Side-chain swaps in an antibody Fv against a bacterial DUF488 domain-containing protein

The surface that this antibody Fv covers on the bacterial DUF488 domain-containing protein consists of a loop-rich stretch, mixing charged and hydrophobic residues, and the face of a neighbouring helix. Every structure and binding effect described here is computed, not measured.

Target sequence: MSREARIRVARIYDDVEPDDGQRVLVDRIWPRGIRKDDPRVGIWCKGVAPSTELRQWYHHQPERFDEFAARYEAELSGSAALAELHTLAQGGVVTLVTATREVAGSHVAVLANLLKAR

Starting Fv: VH: QVQLVQSGAEVKKPGASVKVSCKAFGYTFTVYELHWVRQAPGQGLEWVGWINPDDGGTNYAQKFQGRVTMTRDTSISTAYMELSRLRSDDTAVYYCARLIGNSPNPNNPGYWGQGTMVTVSS VL: DIQMTQSPSSVSASVGDRVTIACRASQSLKGALNWYQQRPGKAPQLLIYAASKLESGVPSRFSGSGSGTDFTLTINSLQPEDFATYYCQQSFRRNLTFGGGTKLEIK

Binder residues carry the prefix H: (heavy chain) or L: (light chain) and are numbered sequentially along each chain; target residues have no prefix. At the outset, CDR-H1 lies against the helix around Glu84, CDR-H2 reaches Lys36 and Lys46, and CDR-L3 covers Asp37 and Pro39. Each mutant is built on and compared with the current lead, initially the starting Fv.

(1) Should H:Thr28 to Phe and H:Gly101 to Ser be made, recognition of the target is predicted to deteriorate. H:Thr28 hydrogen-bonds to Glu84 and the Ala80 backbone. Phenylalanine, lacking a hydroxyl, instead lies against Ile43, Glu84, Leu85 and Leu88 in an altered pose, while H:Ser101 finds no lasting partner. The lost polar contacts may outweigh the new packing. Neither swap is kept.

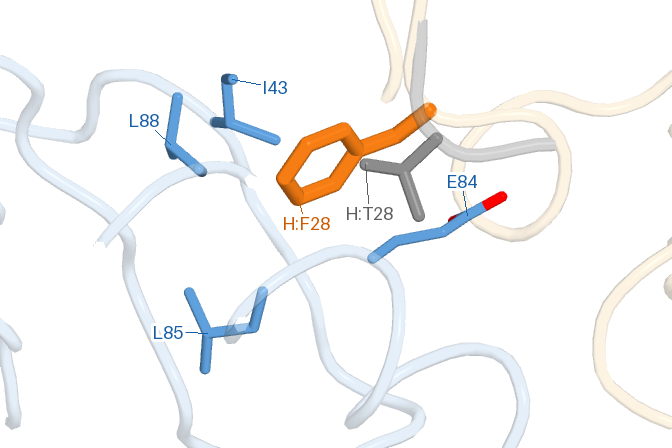
H:Thr28 to Phe near Ile43, Glu84, Leu85 and Leu88, with the old binder laid onto the new pose (old side chain gray, new orange, target residues blue). These views use one predicted model apiece and draw its polar contacts as dashes; a bond that most other predictions lack is treated as absent in the text.

(2) Swapping H:Thr28 to Pro and H:Thr58 to Glu is expected to leave the Fv a much weaker binder. No reliable complex emerges. Proline has neither the hydroxyl nor the backbone NH that threonine can offer the helix. H:Thr58 bonds to Lys36 through its backbone, so the effect of glutamate is less evident. The lead stands.

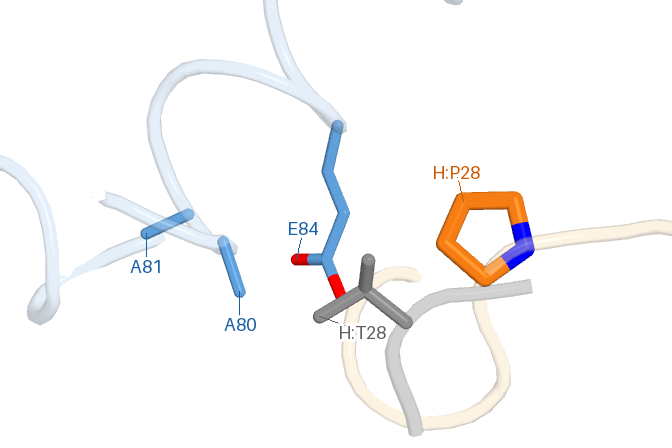
H:Thr28 to Pro beside Ala80, Ala81 and Glu84.

(3) Carrying H:Val31 to Ile and L:Phe92 to Tyr, the binder forms a modelled interaction far weaker than that of the current lead. H:Val31 fits against Cys45, Ala81 and Glu84, and L:Phe92 rests on Pro39. The larger isoleucine may crowd its site, but the mutant cannot be placed with confidence, and the two effects are not separated. The pair is dropped.

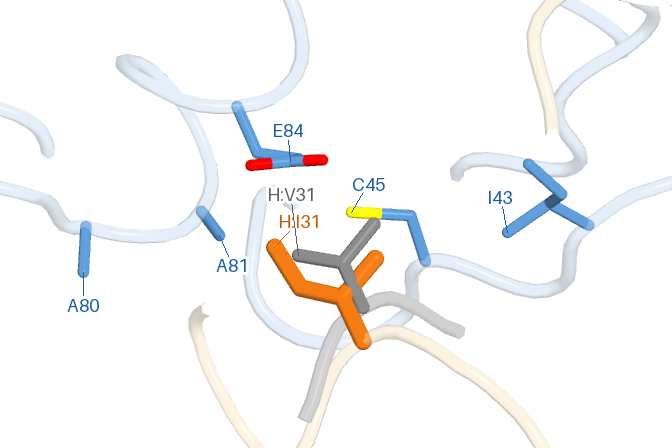
H:Val31 to Ile among Ile43, Cys45, Ala81 and Glu84.

(4) Consider H:Asp54 to Tyr. Relative to the current lead, predicted affinity is sharply lowered. The aspartate lies against Lys46 and hydrogen-bonds to the Gly47 backbone, whereas the mutant has no well-defined binding mode. A small acid probably suits this positively charged spot better than a bulky ring, and it stays.

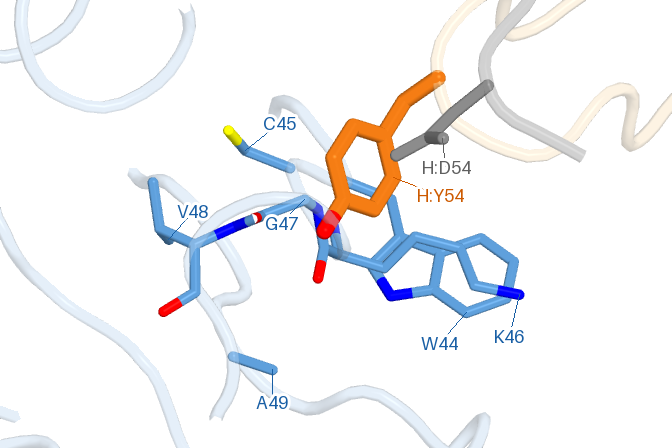
H:Asp54 to Tyr, laid onto the earlier design's pose, near Lys46 and Gly47.

(5) With H:Thr28 to Arg and H:Thr58 to Gln, the binder is predicted to hold the target far less avidly. Its placement is uncertain, and the lead is unchanged. All the replacements of H:Thr28 remove a short hydroxyl-bearing side chain, suggesting that the helix prefers one, although each comes with a second swap.

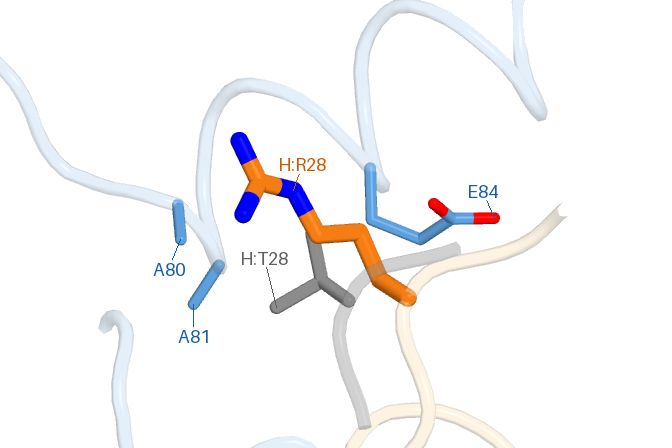
H:Thr28 to Arg beside Ala80, Ala81 and Glu84.

(6) Should L:Arg93 to His be made, computed recognition deteriorates severely. The arginine forms a salt bridge with Asp37 despite sitting near the like-charged Arg35. Histidine, shorter and mostly neutral, yields no dependable pose, so the bridge appears to be worth more than the repulsion costs. Arginine is retained.

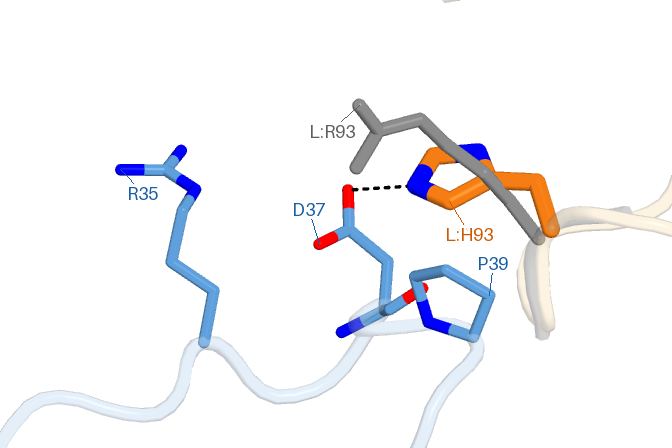
L:Arg93 to His with Arg35, Asp37 and Pro39.

(7) Swapping H:Gly57 to Met and L:Phe92 to Tyr is expected to make the Fv a much stronger binder. Where glycine has no stable contact, methionine settles against Trp30, Lys36 and Trp44, and H:Asp55 now also meets Trp44. L:Tyr92 rests on Pro39 as phenylalanine does. A flexible, nonpolar chain covering the tryptophans is a plausible source of the gain, though tyrosine may contribute. This mutant becomes the lead.

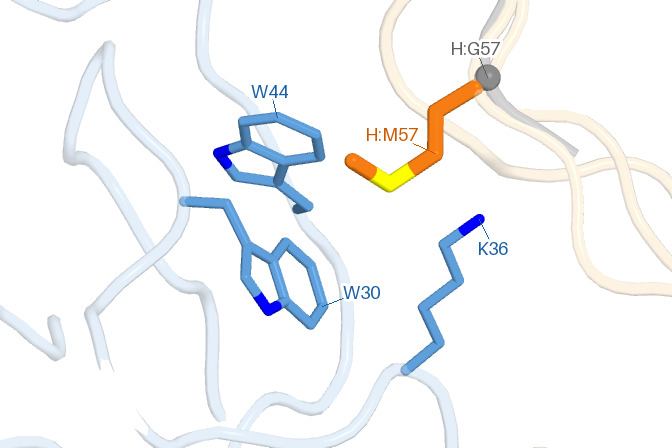
H:Gly57 to Met with Trp30, Lys36 and Trp44.

(8) Carrying H:Val31 to Ala, the binder has a far weaker predicted interaction than the current lead. No trustworthy pose results. Alanine presumably underfills the space by Cys45, Ala81 and Glu84, which, together with mutant 3, suggests a site sized for valine. The swap is discarded.

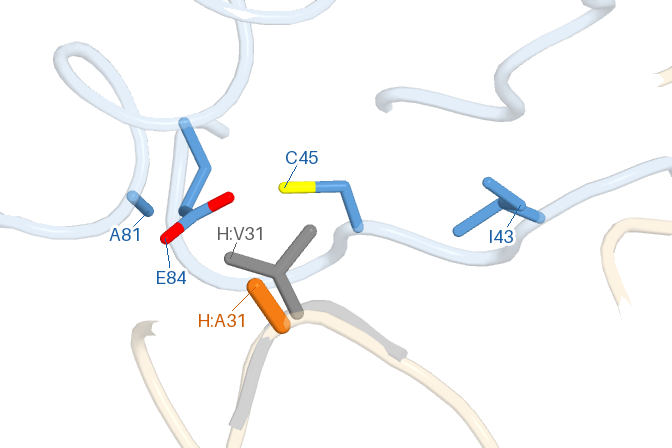
H:Val31 to Ala among Ile43, Cys45, Ala81 and Glu84.

(9) Consider L:Tyr92 to Ile. Modelled affinity falls well below that of the current lead. Isoleucine only grazes Pro39, against which both tyrosine and phenylalanine pack. Aromatic faces stack favorably on proline rings, and a branched aliphatic chain is probably a poor substitute. Tyrosine remains.

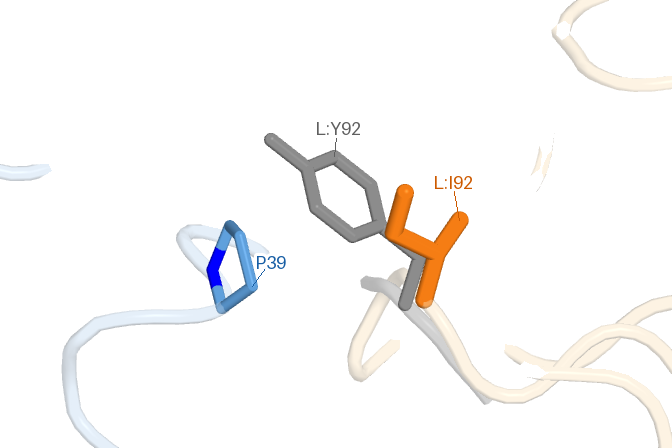
L:Tyr92 to Ile next to Pro39.

(10) With H:Met57 to Asp, H:Gly101 to Ile and H:Pro104 to Ala, the binder is expected to bind more avidly. H:Asp57 trades the tryptophan packing for a salt bridge with Lys36. H:Ile101 meets Gly42 and bonds through its backbone to Gln22, which glycine merely brushes, while H:Ala104 gives up a marginal touch on Gly21. Nearby, H:Asn102 and H:Asn105 gain hydrogen bonds to the Pro39 and Leu88 backbones, whereas H:Thr28, H:Asn52 and H:Asp54 lose theirs to Ala80, Trp44 and Gly47. Closer engagement of CDR-H3 may outweigh these losses. All three swaps enter the lead.

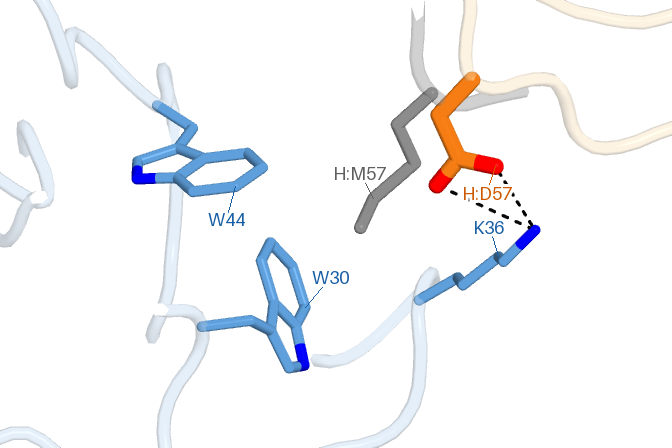
H:Met57 to Asp with Trp30, Lys36 and Trp44.

(11) Should L:Arg93 to His and L:Arg94 to Met be made, predicted recognition deteriorates greatly. Histidine still touches Pro39 but loses the Asp37 salt bridge. Methionine stays against Asp37, without L:Arg94's packing on Val41 or its hydrogen bonds to the Lys36, Asp37 and Gly42 backbones. H:Thr28 regains its bond to Ala80, apparently too little to offset the loss of this polar network. Both arginines stay.

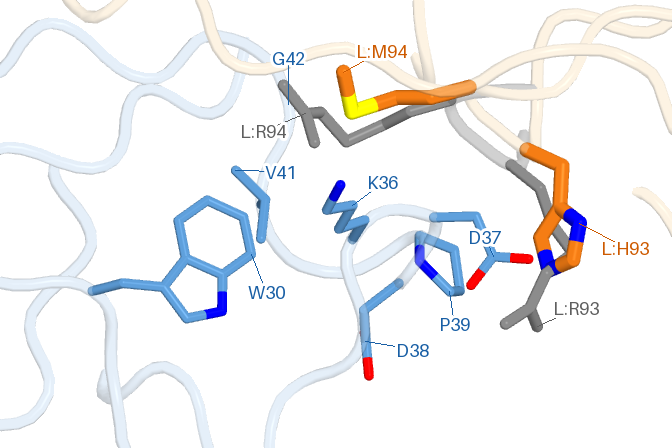
L:Arg94 to Met and L:Arg93 to His near Lys36, Asp37, Pro39, Val41 and Gly42.

(12) Swapping H:Asp57 to Met leaves the Fv a stronger predicted binder. The Lys36 salt bridge gives way to renewed packing on Trp30, Lys36 and Trp44. H:Thr28 and H:Asn52 recover their bonds to Ala80 and Trp44, and H:Tyr32 meets Leu88. This lone swap isolates a preference for methionine over aspartate and implies that mutant 10 gains from its CDR-H3 swaps, despite the aspartate. Methionine is carried forward.

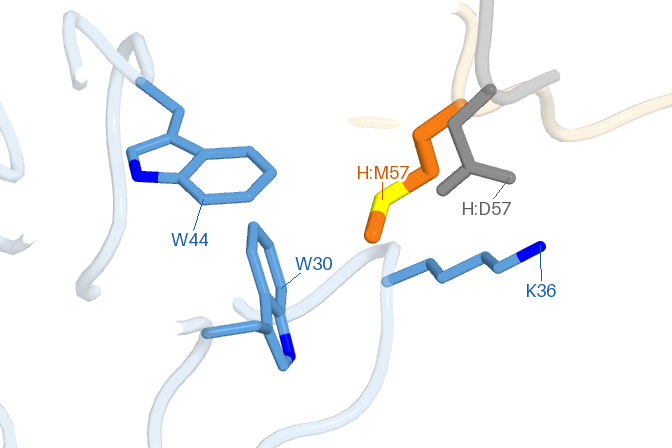
H:Asp57 to Met with Trp30, Lys36 and Trp44.

(13) Carrying H:Asp54 to Asn, H:Asn102 to Gly and L:Gly31 to Lys, the binder forms a weaker computed interaction than the current lead. H:Asn54 remains against Lys46 but lacks the charge and the Gly47 hydrogen bond. H:Gly102 loses the bond to Pro39, and L:Lys31, like glycine, makes no persistent contact. H:Asn52 also loses its bond to Trp44, and L:Arg94 its backbone bond to Asp37 and contact with Val41. The loosening is too widespread to assign to one swap, and none is kept.

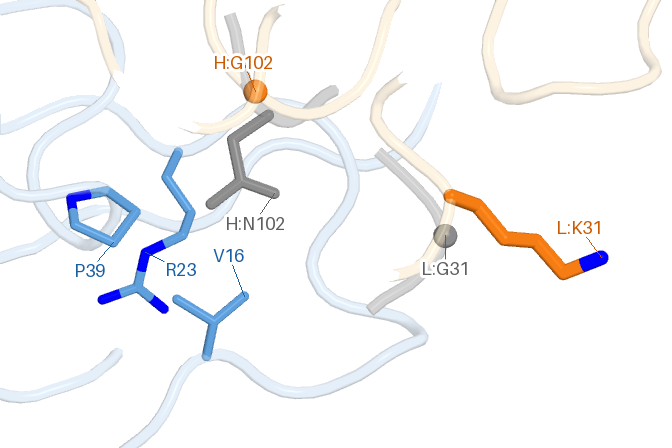
H:Asn102 to Gly and L:Gly31 to Lys with Val16, Arg23 and Pro39.

(14) Consider H:Glu33 to Asp, H:Asn52 to Thr and L:Tyr92 to Pro. Predicted affinity is lowered relative to the current lead. H:Glu33 and H:Asn52 both hydrogen-bond to the Trp44 backbone, which their shorter replacements seemingly cannot reach: aspartate only skims Gly42, and threonine has no steady partner. L:Pro92 scarcely meets Pro39. Any of these losses could contribute, and the lead stands.

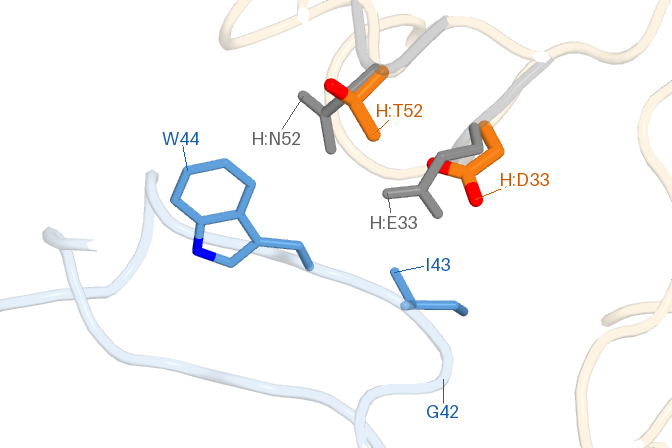
H:Glu33 to Asp and H:Asn52 to Thr along Gly42, Ile43 and Trp44.

(15) With H:Asn52 to Trp and L:Arg94 to Leu, the binder is expected to bind far less avidly. No convincing complex is obtained. Both swaps put hydrophobic groups where polar side chains bond to the target backbone, and tryptophan may also be too bulky. Neither is adopted.

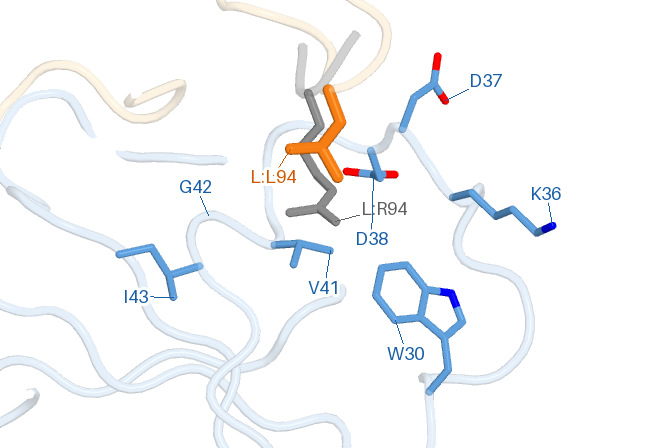
L:Arg94 to Leu near Lys36, Asp37, Val41 and Gly42.

The best design overall is mutant 12, which has a confidently modelled interface and is predicted to bind far better than the starting Fv. It carries H:Gly57 to Met, H:Gly101 to Ile, H:Pro104 to Ala and L:Phe92 to Tyr.

Final Fv: VH: QVQLVQSGAEVKKPGASVKVSCKAFGYTFTVYELHWVRQAPGQGLEWVGWINPDDGMTNYAQKFQGRVTMTRDTSISTAYMELSRLRSDDTAVYYCARLIINSANPNNPGYWGQGTMVTVSS VL: DIQMTQSPSSVSASVGDRVTIACRASQSLKGALNWYQQRPGKAPQLLIYAASKLESGVPSRFSGSGSGTDFTLTINSLQPEDFATYYCQQSYRRNLTFGGGTKLEIK

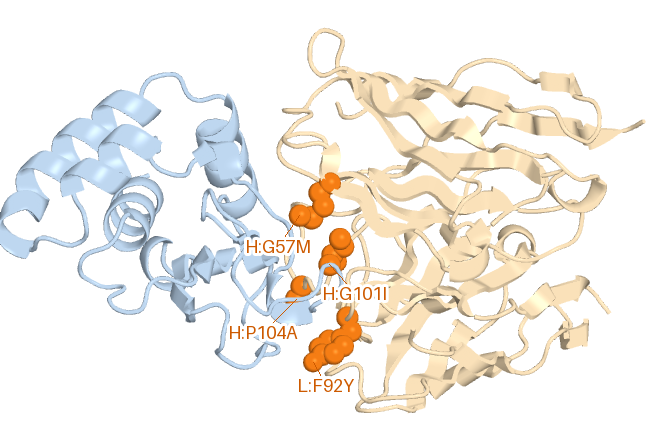
The final complex, with the target pale blue, the binder pale orange and the side chains that differ from the start as orange spheres.

Against this target, the predictions favor well-fitted nonpolar contacts: methionine at H:57 against Trp30 and Trp44, valine at H:31 by Cys45 and Ala81, and an aromatic ring at L:92 on Pro39. They also favor complementary charges, with arginine at L:93 for Asp37 and aspartate at H:54 beside Lys46. Exposed target backbone appears to call for polar side chains of suitable reach, namely H:Thr28, H:Glu33, H:Asn52, H:Asn102 and L:Arg94, although that evidence comes from combined swaps. In CDR-H3, H:Ile101 and H:Ala104 are favored as a pair. The predictions argue against resizing H:Val31, putting large rings at H:52 or H:54, removing the aromatic ring at L:92, and exchanging the CDR-L3 arginines for neutral residues.